The target is a UTRA domain-containing protein from Micrococcales.

Target sequence: MVRRENWYFADDEPMQQGVTYIPSEVAEGTPLADSADMGKGSLYARFADRGYVIASIREEVSARMPGPDEARRLHIPDGIPVLEVLHTGIDTAGRPFEVTRFVMRADYNAVQYTMPINEEGAK

Starting minibinder: LKPSNVDLSGFSERERRVFHLGMEAAARLVEEGQLTSDMVDAFIAAFLDSARDNGREPTIEDFRALLFAQFPPQ

Every complex here is modelled, and every binding outcome is a prediction rather than a measurement.

## Step 1: Met39Phe/Asn54Gln

The Met39Phe/Asn54Gln variant is predicted to outperform the starting design and becomes the incumbent. Both positions are on binder helix 2. Met39 rests against target Pro23 and the stretch from Pro96 to Val99; Phe39 keeps that stretch and trades Pro23 for Thr88. Gln54 lies against target Arg64, as Asn54 does, and binder Ser50 picks up target Arg101. A flat ring plausibly suits the largely nonpolar patch, but either mutation could be responsible.

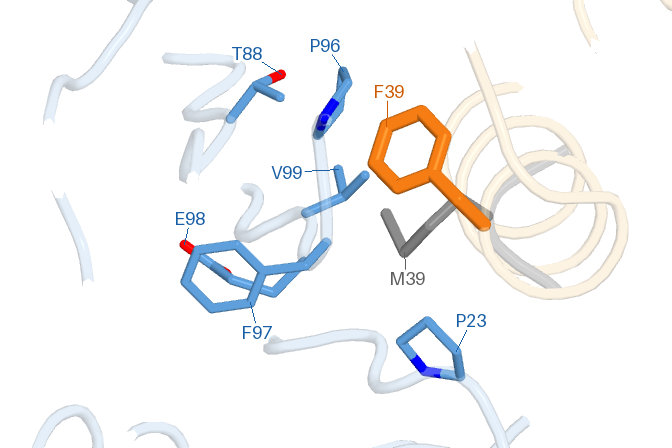
Met39Phe, with the old side chain gray, the new one orange, and target Pro23, Thr88 and Pro96 to Val99 blue. Dashes in these pictures mark polar contacts in a single prediction; the discussion ignores those that don't recur across predictions.

## Step 2: Phe11Glu/Ala69Arg

Phe11Glu/Ala69Arg makes for a better predicted binder, and both mutations carry forward. On helix 3, Ala69 has no lasting partner, whereas the long, positive Arg69 forms a salt bridge with target Glu60. Loop residue Phe11 only grazes target Arg3, and Glu11 holds no contact. Binder Phe39 loses target Glu98. The new charge pair is the likelier explanation, though it is not tested alone.

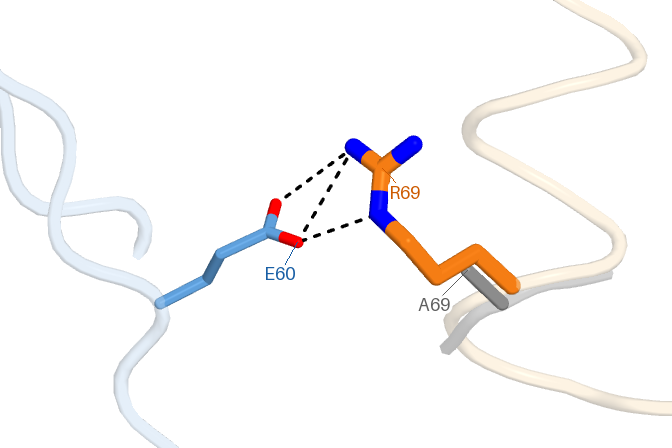
Ala69Arg with target Glu60.

## Step 3: Ala42Met/Ala46Met

For Ala42Met/Ala46Met, predicted binding is steady, so the incumbent stays. Both helix 2 alanines touch target Tyr21, and Ala42 also meets target Met1. Met42 adds target Ile22 and Pro23, while Met46 adds target Leu86, Val99 and Arg101. However, binder Asp38 loses Pro23, and binder Phe43 and Leu66 lose Leu86. The methionines seem to take over surface that is already covered.

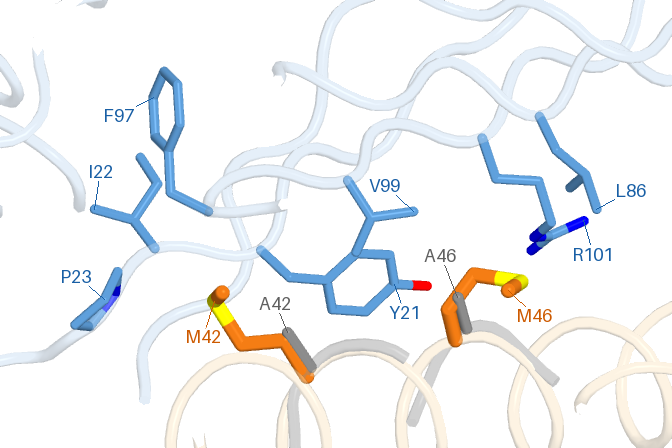
Ala42Met/Ala46Met with target Tyr21, Ile22, Pro23, Leu86, Val99 and Arg101.

## Step 4: Asp38Glu/Phe39Met

The Asp38Glu/Phe39Met variant performs on par with the incumbent in the model and is set aside. Glu38, like Asp38, sits against target Pro23 with its negative charge near target Glu25. Met39 keeps target Pro96 and Phe97 but exchanges Thr88 and Val99 for Pro23 and Glu98. Methionine looks serviceable here, which cautions against crediting step 1 to phenylalanine alone.

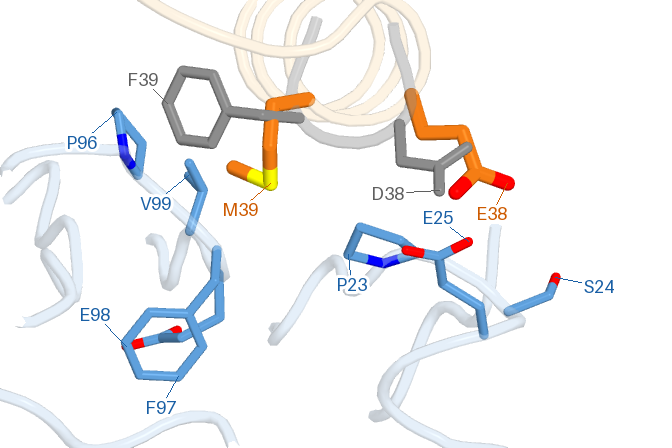
Asp38Glu/Phe39Met with target Pro23, Glu25 and Pro96 to Val99.

## Step 5: Asp38Glu/Asp49Glu

Asp38Glu/Asp49Glu makes for an essentially unchanged binder by prediction, and neither mutation is kept. On helix 2, Asp49 forms a salt bridge with target Arg3 and both touches and hydrogen-bonds to target Tyr21. Glu49 does the same with one more methylene, and Glu38 remains near target Glu25. Binder Pro3 gains contact with target Arg4, Ala33 and Asp34, to no evident benefit.

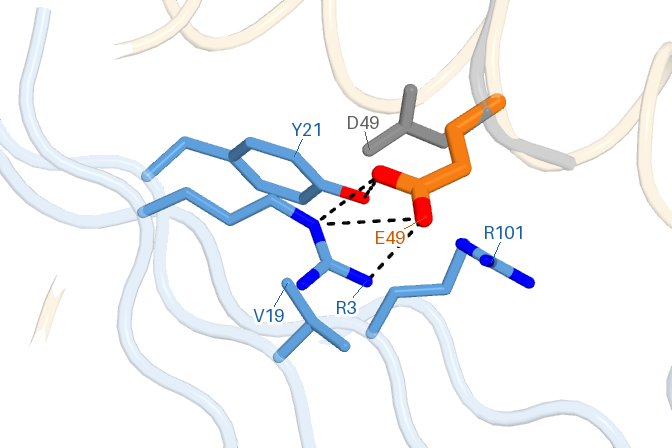
Asp49Glu with target Arg3, Val19, Tyr21 and Arg101.

## Step 6: Thr36Asp/Asp41Tyr

For Thr36Asp/Asp41Tyr, computed binding holds level, leaving the incumbent in place. Loop position 36 goes from brushing target Arg95 to brushing target Tyr52. On helix 2, Tyr41 settles against target Met1, which Asp41 hardly reaches. Binder Leu1 and Val6 gain target Trp7 and Arg3 respectively, but binder Arg52 now sits near the like-charged Arg3. These changes may be peripheral, or may cancel.

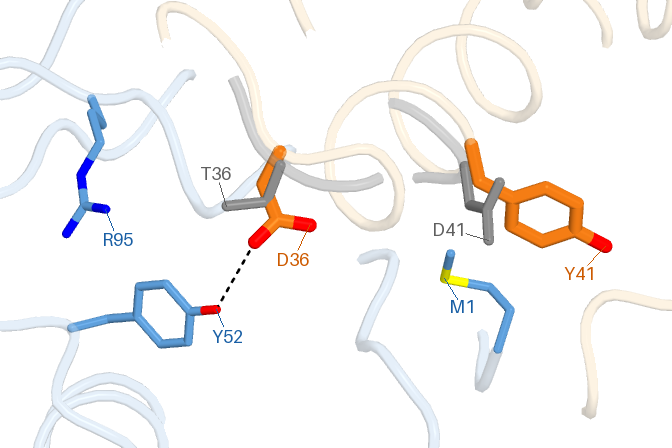
Thr36Asp/Asp41Tyr with target Met1, Tyr52 and Arg95.

## Step 7: Ala45Val/Asp49Glu

The Ala45Val/Asp49Glu variant is expected to perform about as well as the incumbent and is not adopted. On helix 2, Val45 keeps alanine's contact with target Tyr21 and extends to target Met1. Glu49 preserves the links to target Arg3 and Tyr21 and now also leans on Arg3. Elsewhere, binder Thr36 hydrogen-bonds to target Glu25. The contacts do not explain why these additions bring no gain.

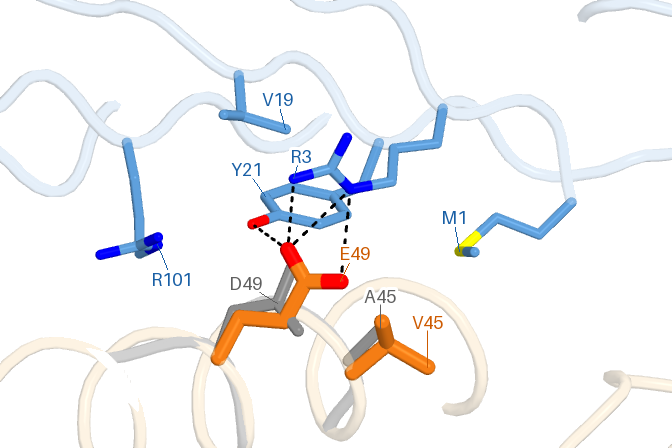
Ala45Val/Asp49Glu with target Met1, Arg3 and Tyr21.

## Step 8: Arg69Ala/Gln70Leu

Arg69Ala/Gln70Leu makes for a worse predicted binder and is dropped. Ala69 gives up the salt bridge to target Glu60. Its helix 3 neighbour Gln70 hydrogen-bonds to target Arg58 and Glu60; Leu70 keeps a backbone hydrogen bond to Arg58 and lies against it, but its side chain cannot make polar bonds. Together the mutations strip partners from two charged target residues, which probably accounts for the loss.

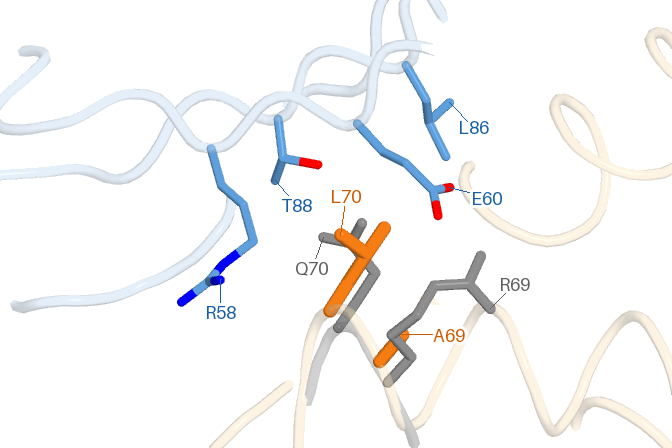
Arg69Ala/Gln70Leu with target Arg58, Glu60, Leu86 and Thr88.

## Step 9: Ala42Tyr/Gln70Tyr

For Ala42Tyr/Gln70Tyr, predicted binding is lower, so the incumbent stands. Tyr42 spreads beyond target Met1 and Tyr21 to Ile22, Pro23 and Val99, while binder Asp38 loses Pro23. Tyr70 hydrogen-bonds to target Thr88 and the backbone of Arg58 and Leu86, but lacks glutamine's bonds to the Arg58 and Glu60 side chains. Losing those bonds, or accommodating two bulky rings, may outweigh the extra contact.

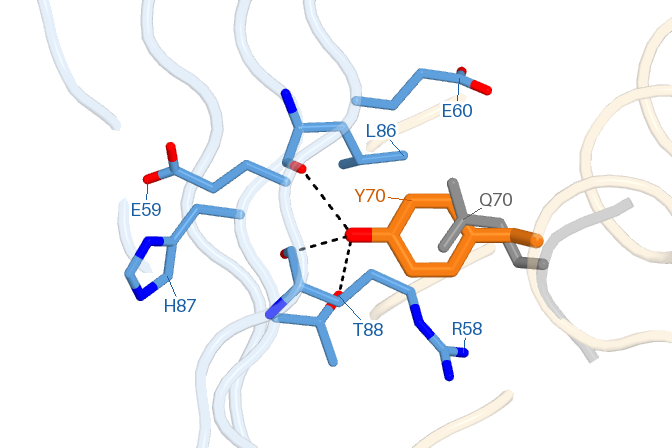
Gln70Tyr with target Arg58, Glu60, Leu86 and Thr88.

## Step 10: Asp53Glu/Leu66Ala

The Asp53Glu/Leu66Ala variant is predicted to perform worse than the incumbent and is discarded. On helix 2, Asp53 forms salt bridges with target Arg73 and Arg101 while sitting beside the like-charged target Glu70, and Glu53 keeps that arrangement. On helix 3, trimming Leu66 to alanine removes a hydrophobic contact with target Leu86. That is the visible loss, although the longer acid could also contribute.

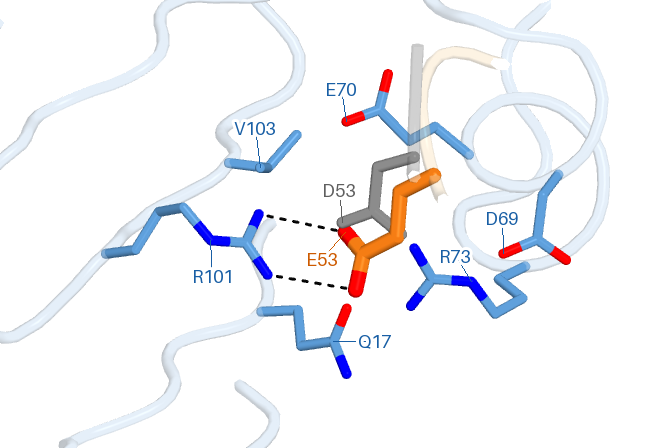
Asp53Glu with target Glu70, Arg73 and Arg101.

## Step 11: Asp49Glu/Asp53Glu

Asp49Glu/Asp53Glu makes for a weaker binder in the model and goes no further. Both glutamates retain the aspartates' partners, including target Arg3, Arg73 and Arg101. Binder Phe39 loses target Val99, and binder Pro3 gains the contacts seen in step 5. Since Asp49Glu is tolerated in steps 5 and 7, suspicion falls on Glu53 or on lengthening both acids together.

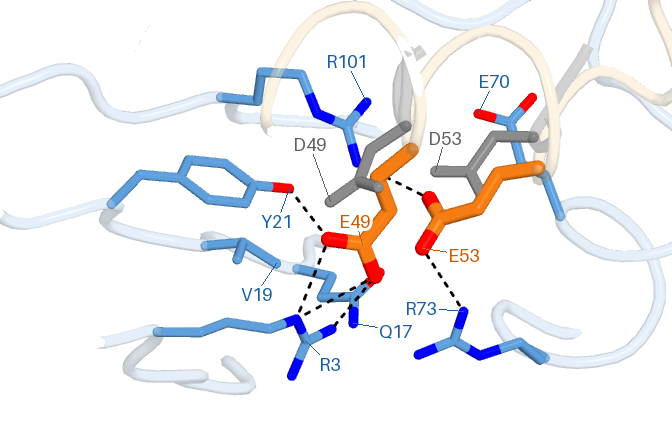
Asp49Glu/Asp53Glu with target Arg3, Tyr21, Glu70, Arg73 and Arg101.

## Step 12: Phe39Tyr/Phe43Tyr

For Phe39Tyr/Phe43Tyr, modelled binding is steady, and both helix 2 phenylalanines stay. Tyr39 hydrogen-bonds to the backbone of target Phe97 and touches Pro23, but leaves Thr88, Pro96 and Val99. Tyr43 keeps target Leu86 and Val99, adds Pro96, and hydrogen-bonds to Arg58 and Thr88. The new bonds may only repay the lost packing and the cost of taking hydroxyls out of water.

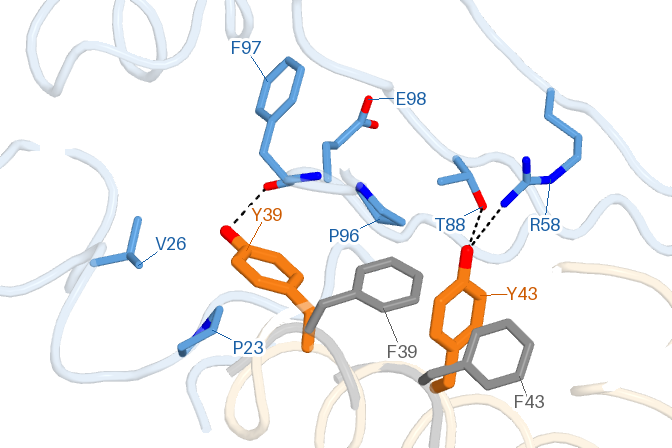
Phe39Tyr/Phe43Tyr with target Pro23, Arg58, Thr88, Pro96 and Phe97.

## Step 13: Phe39Leu/Ala46Gln

The Phe39Leu/Ala46Gln variant is computed to perform on par with the incumbent, which remains. Leu39 covers target Pro96 to Val99, much as phenylalanine does, though without Thr88. Gln46 reaches past target Tyr21 to touch Val99 and Arg101 and hydrogen-bond to the backbone of Val19 and Val99. As in step 3, a larger residue 46 coincides with binder Leu66 losing target Leu86, suggesting another trade.

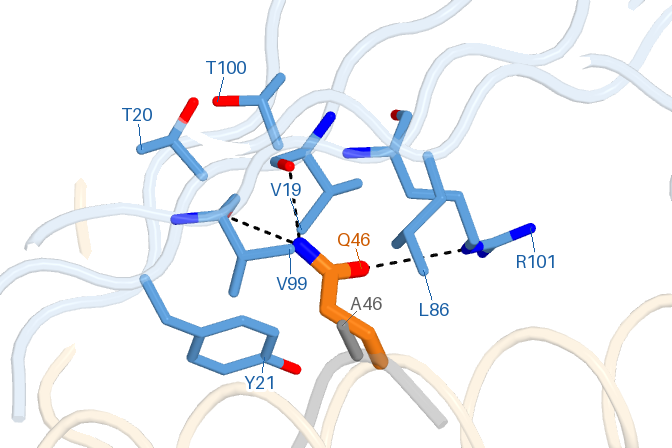
Ala46Gln with target Val19, Tyr21, Leu86, Val99 and Arg101.

## Step 14: Glu11Phe/Ala45Val

Glu11Phe/Ala45Val makes for a better predicted binder and becomes the incumbent. Position 11 returns from a contact-free glutamate to the starting phenylalanine, which just skims target Arg3. Val45 again adds target Met1 to the Tyr21 contact, and a small branched hydrophobe plausibly suits those two side chains. Still, Val45 brings no gain alongside Glu49 in step 7, so either Glu49 masks its benefit or Phe11 contributes here.

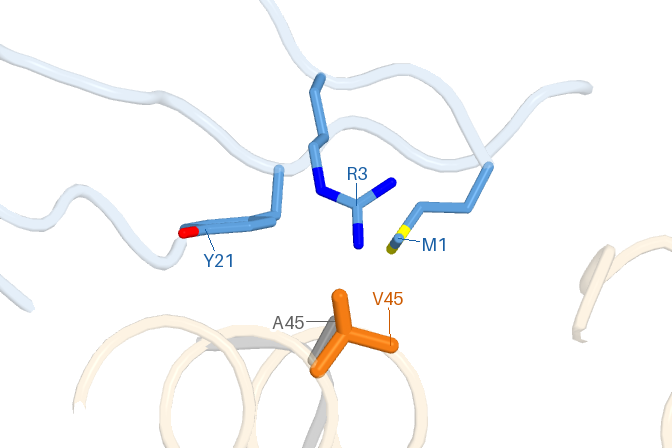
Ala45Val with target Met1, Arg3 and Tyr21.

## Step 15: Asp49Glu/Gln54Arg

For Asp49Glu/Gln54Arg, expected binding is lower than the new incumbent's, and the pair is rejected. Glu49 keeps target Arg3 and Tyr21. Arg54 gains a salt bridge with target Glu84, but lies against target Arg64, placing a positive charge where glutamine is neutral. Binder Ala42 also loses target Val99. Repulsion between the arginines is a reasonable explanation, though Glu49 may share the blame.

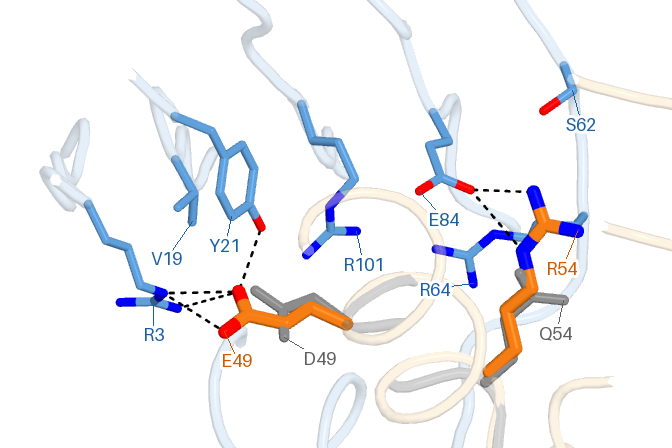
Asp49Glu/Gln54Arg with target Arg3, Tyr21, Arg64 and Glu84.

## Step 16: Asn5Ile/Phe39Ala

The Asn5Ile/Phe39Ala variant falls short of the incumbent in the prediction and is not kept. Loop position 5 is marginal either way, grazing target Glu25 before and target Met1 after. Phe39 covers target Thr88, Pro96, Phe97 and Val99, whereas Ala39 scarcely reaches Pro96. Binder Phe43 picks up Pro96, but apparently cannot make up for the missing bulk.

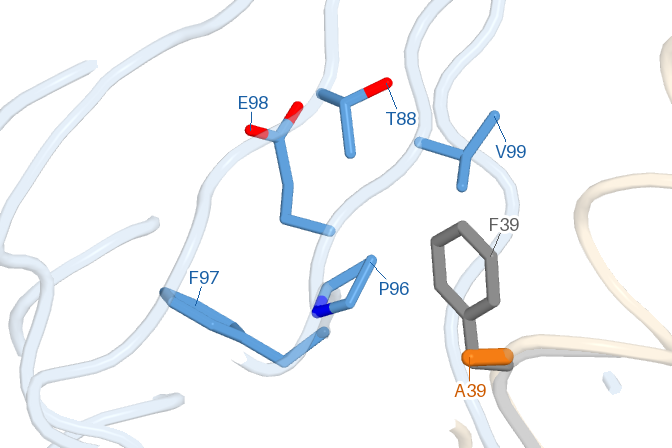
Phe39Ala with target Thr88 and Pro96 to Val99.

## Step 17: Asn5Met/Leu35Tyr

Asn5Met/Leu35Tyr makes for a poorer modelled binder, so the incumbent holds. Met5 swaps a faint contact with target Glu25 for one with target Met1. In the loop before helix 2, Tyr35 rests on target Pro96 just as Leu35 does. Binder Gln70 gains target Leu86 but loses a hydrogen bond to target Arg58. That shift may matter; the mutated residues' own contacts offer no explanation.

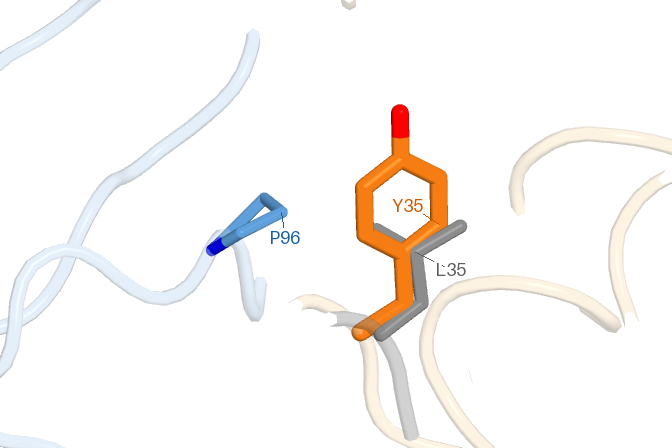
Leu35Tyr with target Pro96.

## Step 18: Asp41Ala/Asp53Glu

For Asp41Ala/Asp53Glu, predicted binding is lower, and the incumbent is retained. Position 41 only brushes target Met1 with either side chain. Glu53 keeps the salt bridges to target Arg73 and Arg101 but now presses on the like-charged Glu70, while binder Ala42 and Phe43 lose target Val99. Every variant with Glu53 fares worse, so its extra length may disturb how helix 2 sits, although it is never tested alone.

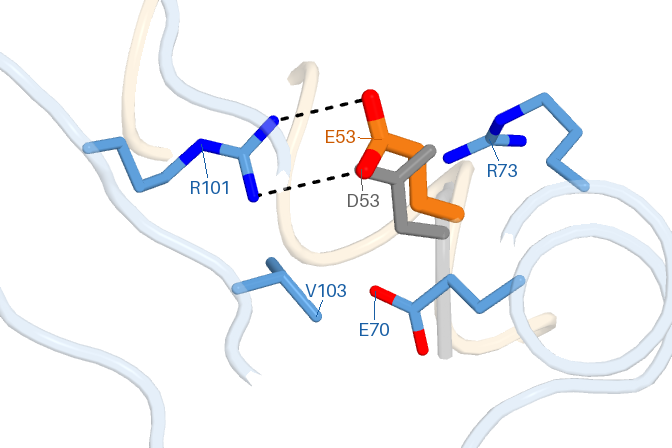
Asp53Glu with target Glu70, Arg73, Arg101 and Val103.

## The best design and what the target wants

The best design is the step 14 variant, which carries Met39Phe/Ala45Val/Asn54Gln/Ala69Arg relative to the start and is predicted to bind far better.

Final sequence: LKPSNVDLSGFSERERRVFHLGMEAAARLVEEGQLTSDFVDAFIVAFLDSARDQGREPTIEDFRALLFRQFPPQ

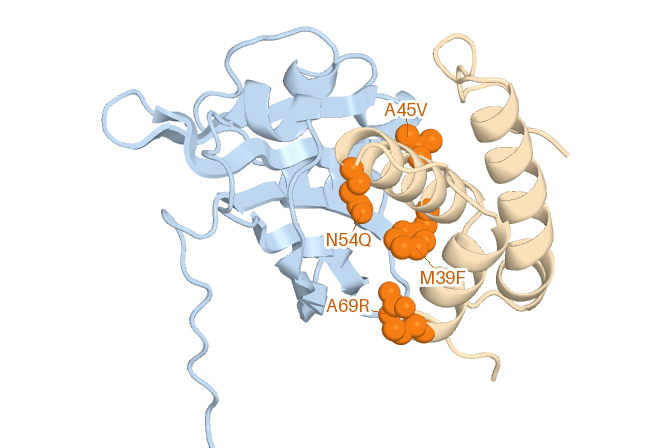
The final complex, with the target pale blue, the binder pale orange, and side chains that differ from the start as orange spheres.

The predictions favor a hydrophobic centre on binder helix 2. Position 39 needs a sizeable side chain over target Pro96 to Val99: phenylalanine works, and variants with methionine, leucine or tyrosine keep pace. Binder Phe43 and, from helix 3, Leu66 cover target Leu86, while binder Leu35 rests on target Pro96. Compact residues suffice near target Tyr21, with valine at 45 and alanine at 42 and 46.

Around that centre, they favor matched polar partners: an acid at binder 49 for target Arg3 and Tyr21, aspartate at 53 for target Arg73 and Arg101, neutral glutamine at 54 beside target Arg64, arginine at 69 for target Glu60, and glutamine at 70 for target Arg58 and Glu60.

Because the mutations come in pairs, the things to avoid are inferences: alanine at 39 or 66, glutamate at 53, a positive charge at 54, tyrosine at 35, and replacing the Arg69 and Gln70 pair. Extra contact alone often brings no predicted gain, particularly when a larger side chain takes surface from another binder residue.